# Fitting a minibinder to a putative DNA glycosylase

How does a small protein bind a surface where charged and greasy groups sit side by side? Covering a charge costs it its water, while a hydrophobic group pays off only when something fits closely against it. That was the problem posed by this site on a putative 3-methyladenine DNA glycosylase from Gemmatimonadota, which mixed arginines with aromatic and aliphatic side chains and glycine-rich loops. No experiment stood behind these structures or outcomes; all were predictions.

The target sequence: MERFAVPAPTLARRMLGWRLVSEVGGVRTSGRVIETEAYLGPEDPASHAATRKGRTDRNASMFEGGGTAYLYFTYGMHWCFNVAAGAPGEPGAVLVRALEPLEGREVMEARRGRSRDLTSGPARLCQALGLDGTHDGHRLEGPPLWIEEGDAPDERRIGVSGRVGIRKARRWPLRFFLEGHPDLSGGKAPPSDPRTLPAELHWIHRPGSSIRRSTSTESA

The starting binder, 65 residues long: MTELEKRAVQTLKNYVKENGREEGLKNLYEWAEDLYQKFKWDGLDGLPPADIIYKQAKKEILAEQ

Computed backbone of the complex, before any changes:
Amino acid sequence: MERFAVPAPTLARRMLGWRLVSEVGGVRTSGRVIETEAYLGPEDPASHAATRKGRTDRNASMFEGGGTAYLYFTYGMHWCFNVAAGAPGEPGAVLVRALEPLEGREVMEARRGRSRDLTSGPARLCQALGLDGTHDGHRLEGPPLWIEEGDAPDERRIGVSGRVGIRKARRWPLRFFLEGHPDLSGGKAPPSDPRTLPAELHWIHRPGSSIRRSTSTESA
Amino acid sequence: MTELEKRAVQTLKNYVKENGREEGLKNLYEWAEDLYQKFKWDGLDGLPPADIIYKQAKKEILAEQ
């Protein structure tokens, strides 16, 4: 769990190239993380910690410490898979928006009812890997759902943009993705503008600030 | 209606209840457009166009008086 006990923007960037592994339904499916979004705590108007004004029964998993799965059924329509970031009580979270399919492609095709676009979006990847609300609160260190570290991608291939489909803080630099990857979600993301961050959050954009392995005293 | 259409219509009806009937009906089309775009971008397949969901939700809301 130590690897998840970092600020959400740091985790969102680091998770690129990591693998999400599912044994839901007794079958193995996995994908490489290629697109993430960071959601900060109460100061982030797009975060559930802000929009729900703190901890509720429905967002409790955000507060349970880094590496806790936070699954929610957004607007009654589909599941979104998130990973809690930071220490217990800190409601930072990383939304996984897209995966590159790895193991269990035939299972994913059966679940999706198609042979393409298996994991290229938050709704798609949850359906492909069999994720739903029964996985909310699960610690992502073992079956039926866990995360394996992978090789860090070339830094030059890491894109940064605003987050997809939010109304506020649209240009905060909190979406991270592998540029040019064919399995990226179809979401239309705005360009980032770090100048729109509140002053207390400028550490997110500074060179090197998202990679603070042993020093968390500068975290917002 | 498909299951997705039912869920989308119910989501819009819930928005109207949460915001008051008069204000909800005024905003209903915009909310239907937002819902459609959000879930299109999230990769949700099979959701019908916003105007179809809007018309059905409005019909059901008005019939509940």
């Amino acid at each position: 769990m130590e690897r998840f006990a970092v600020p959400a923007p740091t985790l969102a960037r680091r998770m690129l190239g990591w693998r999400l592994v599912s044994e839901v339904g007794g079958v193995r499916t996995s994908g490489r993380v290629i697109e993430t979004e960071a959601y900060l705590g109460p100061e982030d108007p797009a975060s559930h910690a802000a929009t729900r004004k703190g901890r509720t029964d429905r967002n409790a998993s955000m507060f349970e410490g880094g590496g806790t799965a936070y699954l929610y059924f957004t607007y009654g329509m589909h599941w979104c898979f998130n990973v809690a970031a930071g220490a217990p009580g800190e409601p930072g979270a990383v939304l996984v928006r897209a995966l590159e399919p790895l193991e269990g492609r035939e299972v994913m095709e059966a679940r999706r009812g198609r042979s393409r676009d298996l994991t290229s979006g938050p709704a798609r990847l949850c359906q492909a890997l069999g994720l739903d609300g029964t996985h909310d609160g699960h610690r992502l260190e073992g079956p039926p759902l866990w995360i394996e570290e992978g090789d860090a991608p070339d830094e030059r291939r890491i894109g940064v943009s605003g987050r997809v489909g939010i109304r506020k803080a649209r240009r905060w630099p909190l979406r991270f993705f592998l540029e040019g990857h064919p399995d990226l979600s179809g979401g239309k993301a705005p360009p980032s503008d770090p100048r729109t961050l509140p002053a207390e959050l400028h550490w997110i954009h500074r060179p090197g600030s998202s990679i603070r392995r042993s020093t968390s005293t500068e975290s917002a | 209606m498909t299951e997705l259409e039912k869920r989308a219509v119910q989501t819009l009806k819930n928005y109207v209840k949460e915001n008051g009937r008069e204000e909800g009906l005024k905003n209903l089309y915009e909310w239907a457009e937002d819902l459609y775009q959000k879930f299109k971008w999230d990769g949700l397949d099979g959701l019908p166009p916003a105007d179809i969901i809007y018309k059905q939700a409005k019909k059901e809301i008005l019939a509940e008086q």

At the outset, the binder's first helix lay against target Phe73, Tyr75 and Met77. Its second helix brought Phe39 to the same patch, Trp41 to the loops around target Val164 and Lys188, and Asp42 to target Arg97. The following loop faced target Arg112, Arg114 and Arg124. Each variant was made from the best design so far, which we will call the template.

## Leu4Phe/Glu30Val/Asp34Gly

Leu4Phe/Glu30Val/Asp34Gly gave a worse predicted binder. Binder Leu4 and Asp34 had only grazed target Met77 and Arg167, respectively, and Glu30 had no regular partner. The variant could not be placed reliably, so contacts offered little explanation, though glycine may have destabilized the second helix.

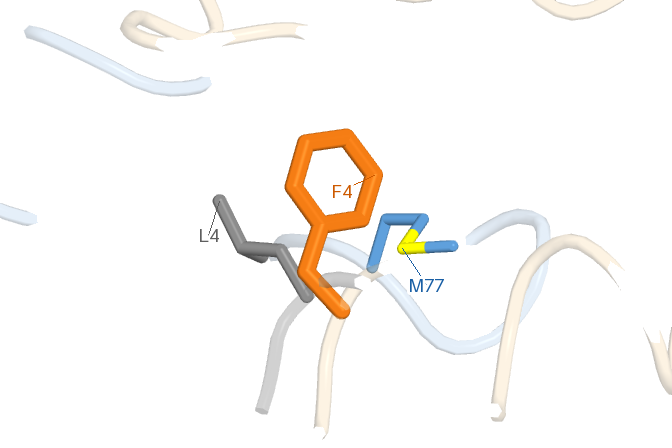
Leu4Phe beside target Met77, with the old side chain gray, the new one orange and the target residue blue. Dashes in these pictures mark polar contacts in a single prediction; the text goes by what most predictions agree on, which may be fewer bonds.

## Tyr15Phe/Asp34Glu/Ile52Val

When binding was modelled for Tyr15Phe/Asp34Glu/Ile52Val, the result was a gain over the template. Binder Phe15 still rested on target Tyr75 without the hydroxyl, the longer Glu34 formed a salt bridge with target Arg167, and position 52, in the third helix, stayed outside the interface. No single mutation could take the credit, and all three entered the new template.

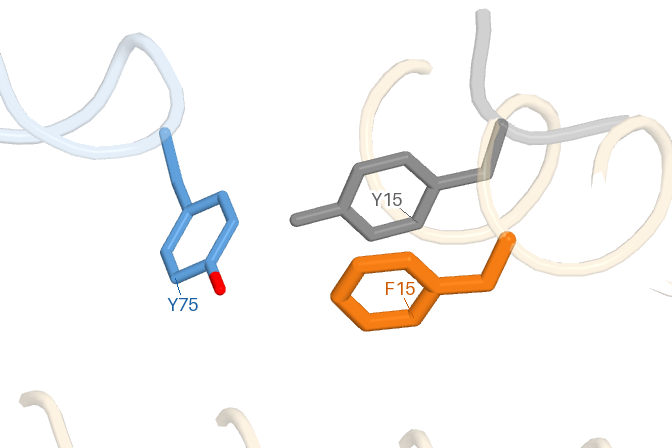
Tyr15Phe beside target Tyr75.

## Trp41Glu

As far as predicted binding went, Trp41Glu was detrimental. The binder's tryptophan had spread against target Val164, Gly187 and Lys188, while its backbone hydrogen-bonded to target Arg97. With glutamate, no dependable arrangement emerged. A smaller, charged side chain presumably could not replace the broad indole surface, even near a lysine.

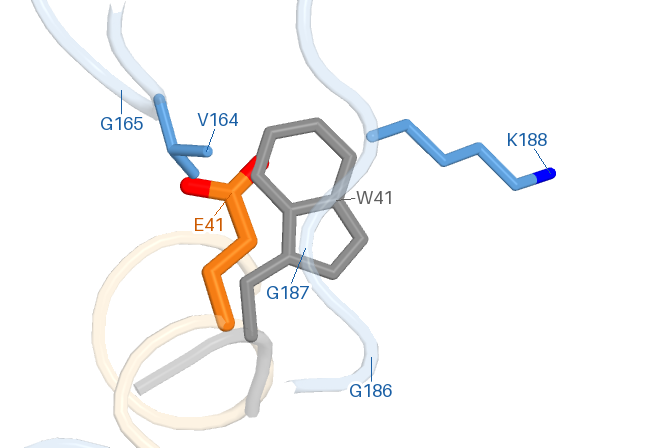
Trp41Glu with target Val164, Gly165, Gly187 and Lys188.

## Trp31Gln/Asp42Trp/Asp45Tyr

According to the model, Trp31Gln/Asp42Trp/Asp45Tyr probably lowered affinity, and by a lot. Binder Asp42 had paired with target Arg97 and hydrogen-bonded to His78, while binder Asp45 bridged to target Arg112, Arg114 and Arg124. Binder Trp31 had no lasting contact. Trading both carboxylates for bulky rings plausibly explained why the variant found no clear position.

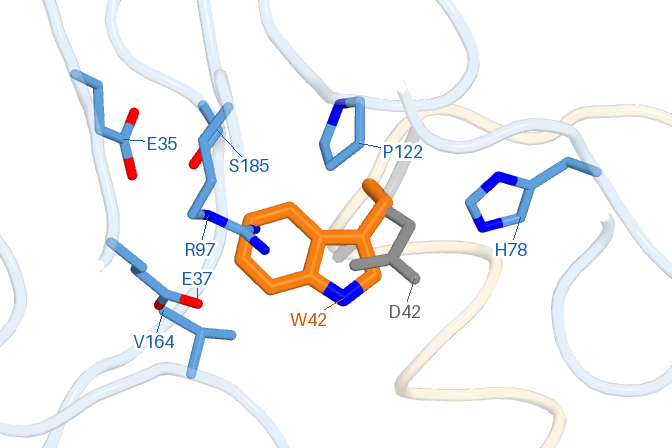
Asp42Trp, laid onto the template's pose, among target residues including His78, Arg97 and Pro122.

## Trp41Tyr/Gly43Glu/Asp45Trp

Trp41Tyr/Gly43Glu/Asp45Trp seemed to hurt predicted binding badly. It shrank the binder's ring at 41, removed the charge at 45, and added a side chain to Gly43, whose backbone had bonded to target Arg124. Any of these could have mattered, and the new complex was too uncertain to read.

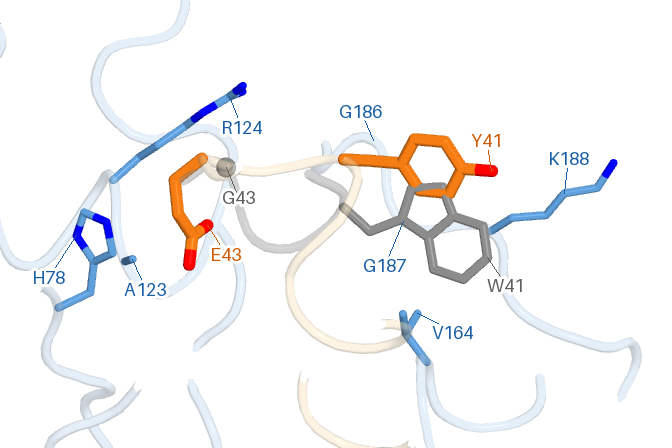
Trp41Tyr and Gly43Glu with target residues including Arg124, Val164 and Lys188.

## Leu4Val

With Leu4Val, the modelled binder performed like the template. Near the start of the first helix, the template's leucine leaned on target Met77, which the shorter valine hardly reached. Elsewhere, binder Phe39 gained contact with target Thr74, while binder Asp45 lost its bridge to Arg124 and its packing against Arg114. The template kept leucine.

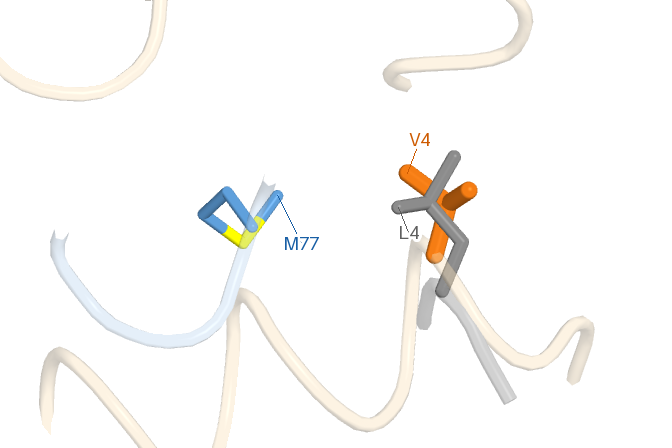
Leu4Val beside target Met77.

## Leu4Ile

Leu4Ile brought no change in predicted binding. Isoleucine also just brushed target Met77, and binder Asp45 loosened in the same way. Close packing from position 4 therefore appeared dispensable.

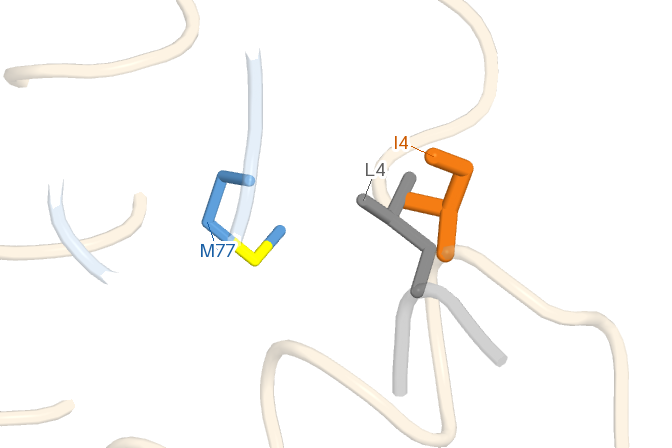
Leu4Ile beside target Met77.

## Ala8Thr

For Ala8Thr, the computed result was parity with the template. Both side chains sat against target Met77 from the first helix, suggesting room for a little more bulk but no reward for it. Alanine stayed.

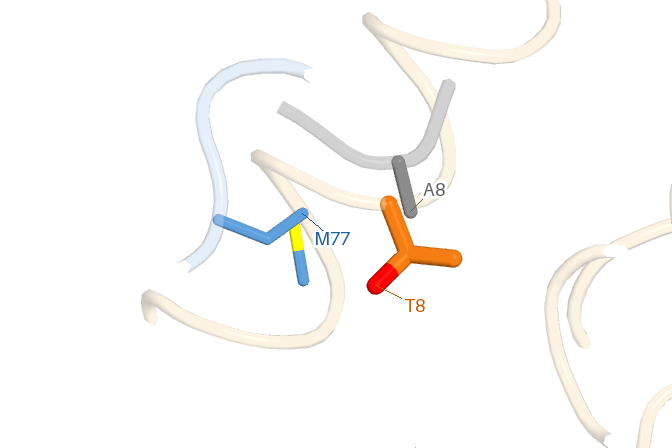
Ala8Thr beside target Met77.

## Arg7Val/Thr11Leu/Asp45His

In terms of expected binding, Arg7Val/Thr11Leu/Asp45His was severely detrimental. Binder Arg7 had lain against target Met77, and binder Thr11 had hydrogen-bonded to the backbone of Tyr75, which a leucine side chain cannot do. Histidine offered the target's arginine cluster no negative charge. No convincing complex formed, as with the other Asp45 replacements, although each came with additional mutations.

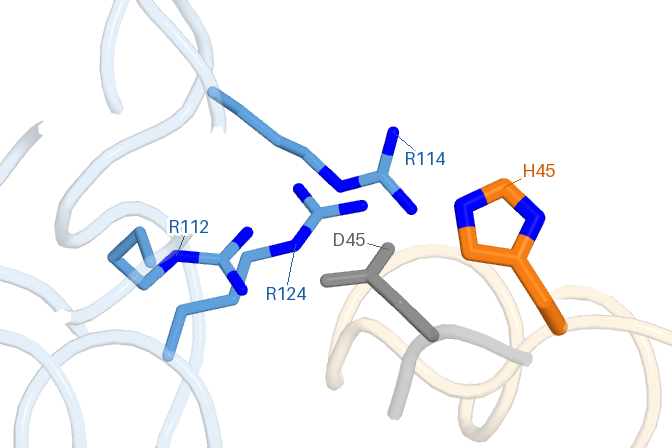
Asp45His with target Arg112, Arg114 and Arg124.

## Arg7Gln

By the model's account, Arg7Gln probably did not alter affinity. Glutamine maintained contact with target Met77 and also met Gly76, so the binder's positive charge here seemed unnecessary. The template retained arginine.

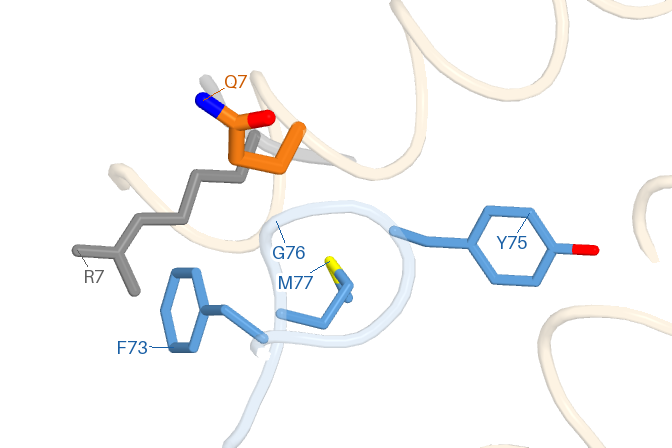
Arg7Gln with target Phe73, Tyr75, Gly76 and Met77.

## Leu4Val/Lys38Ala/Phe39His

Leu4Val/Lys38Ala/Phe39His appeared to weaken modelled binding. Binder Phe39 had touched target Tyr75, Met77 and His78, but histidine kept only Met77. The hydrogen bonds from binder Asp42 to His78 and from binder Gly43 to Arg124 also disappeared. Since Leu4Val was neutral alone and Ala38 still reached target Tyr75, the more polar His39 was a reasonable suspect, though it was never tried separately.

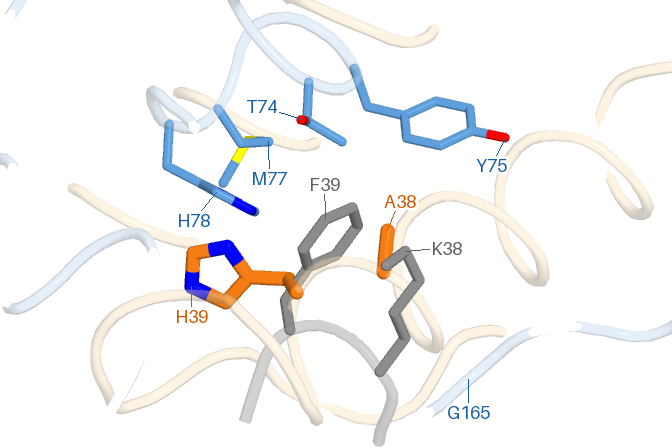
Phe39His and Lys38Ala with target residues including Tyr75, Met77 and His78.

## Gly43Ala/Leu44Ile/Leu47Lys

The Gly43Ala/Leu44Ile/Leu47Lys binder was predicted to fall far short of the template. In this binder loop, Gly43 had bonded to target Arg124, Leu44 had nestled against target Met77 and Ala123, and Leu47 had skimmed Met77. The variant's placement was unresolved. Glycine permits backbone angles that alanine disfavors, so the loop may have changed shape, although branching at 44 or charge at 47 could also have interfered.

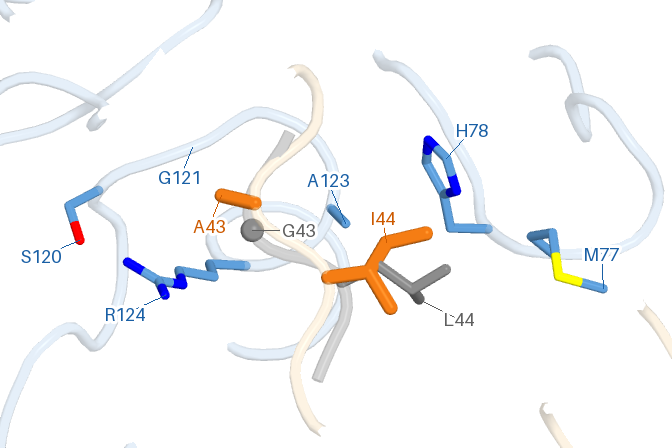
Gly43Ala and Leu44Ile with target residues including Met77, Ala123 and Arg124.

## Glu34Gln

Glu34Gln left predicted binding unchanged. The binder's neutral amide gave up the salt bridge to target Arg167 and made only a glancing contact, suggesting that this bridge contributed little. Exposed ion pairs often gain little over their interactions with water. Glutamate remained in the template.

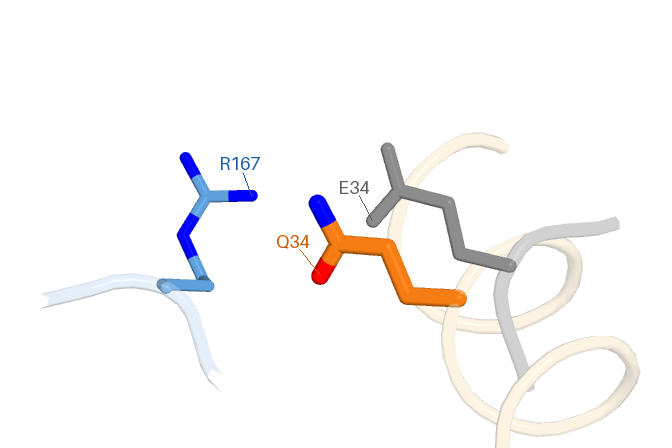
Glu34Gln beside target Arg167.

## Arg7Gly

When Arg7Gly was examined, the result was a loss in computed binding relative to the template. Arginine had rested on target Met77, whereas glycine scarcely met Met77 or Tyr75. Given that glutamine was tolerated, this binder position probably needed a side chain for packing, helix stability or both.

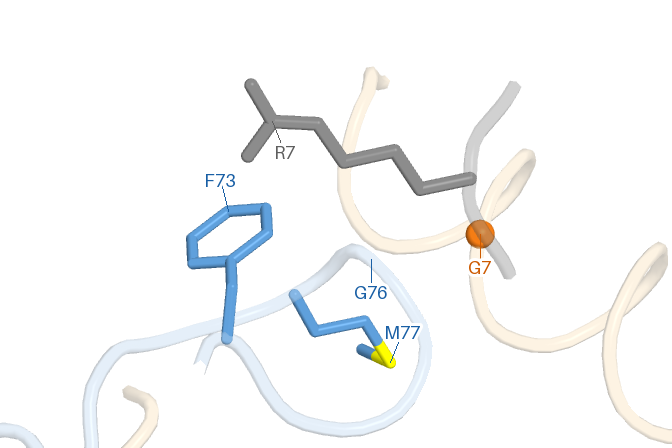
Arg7Gly with target Phe73, Gly76 and Met77.

## Glu34Asp/Lys38Phe/Phe39Met

For predicted binding, Glu34Asp/Lys38Phe/Phe39Met was strongly beneficial. Binder Phe38 kept lysine's contact with target Tyr75 and added Gly165. Binder Met39 preserved the contacts with target Tyr75, Met77 and His78, and Asp34 still paired with target Arg167. Binder Arg7 also gained a hydrogen bond to the backbone of Met77. A ring beside a flexible methionine may have enclosed Tyr75 more snugly, but the individual effects were not separated. This variant became the template.

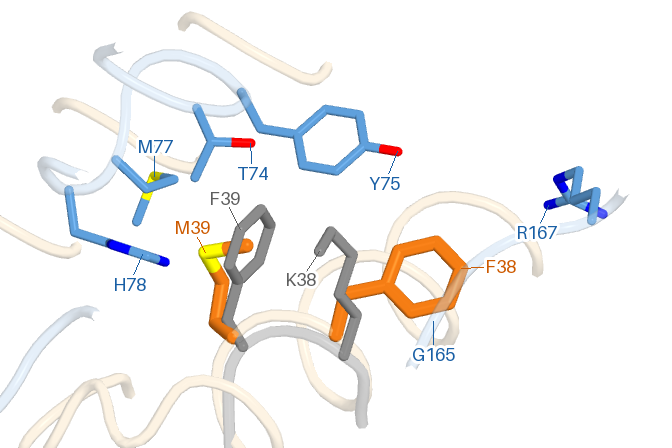
Phe39Met and Lys38Phe with target residues including Tyr75, Met77, His78 and Gly165.

## Asn27Lys

With Asn27Lys, the binder outperformed the template in the prediction. Neither residue at this second-helix position held a contact with the target, so the interface did not explain the gain. Lysine's greater preference for helices was one possibility. The mutation was kept.

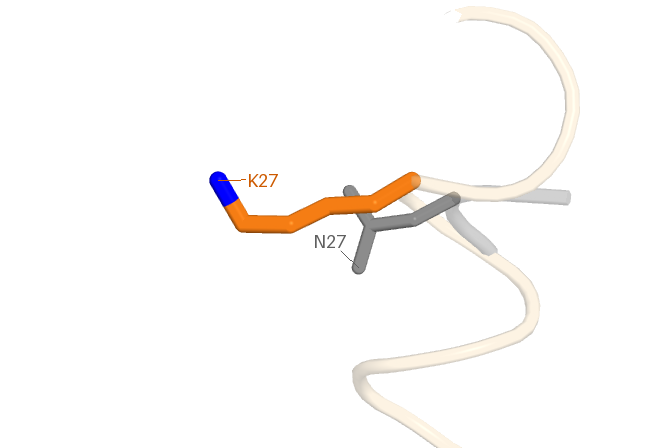
Asn27Lys, with no target residue near enough to be drawn.

## What the predictions favored

The Asn27Lys variant was the best design overall, with far better predicted binding than the start. It carried Tyr15Phe/Asn27Lys/Lys38Phe/Phe39Met/Ile52Val, position 34 having returned to aspartate.

Its sequence: MTELEKRAVQTLKNFVKENGREEGLKKLYEWAEDLYQFMKWDGLDGLPPADVIYKQAKKEILAEQ

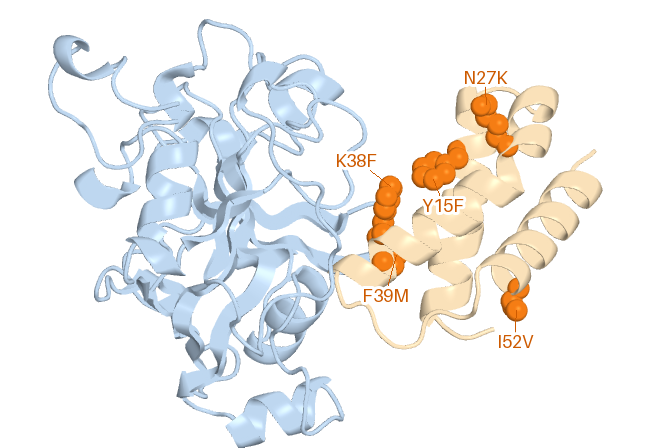
The final complex, with the target pale blue, the binder pale orange and side chains that differ from the start as orange spheres.

The predictions favored a binder that answered both sides of the site's chemistry. For the charged side, they favored aspartate at binder position 42, facing target Arg97 and His78, and at 45, facing target Arg112, Arg114 and Arg124, with Gly43 and Leu44 between them. Variants that disturbed this stretch fared far worse, although each carried several mutations.

For the nonpolar side, they favored the binder's broad Trp41 against target Val164 and the neighboring loop, and Phe38 with Met39 around target Tyr75 and Met77. Binder position 7 did well with a long side chain, charged or not, while 4, 8 and 34 tolerated conservative changes. Away from the interface, lysine was preferred to asparagine at 27. The changes to avoid were glutamate at 41, glycine at 7 and, on the evidence of combined mutations, histidine at 39 or any disruption of the Asp42 to Asp45 stretch.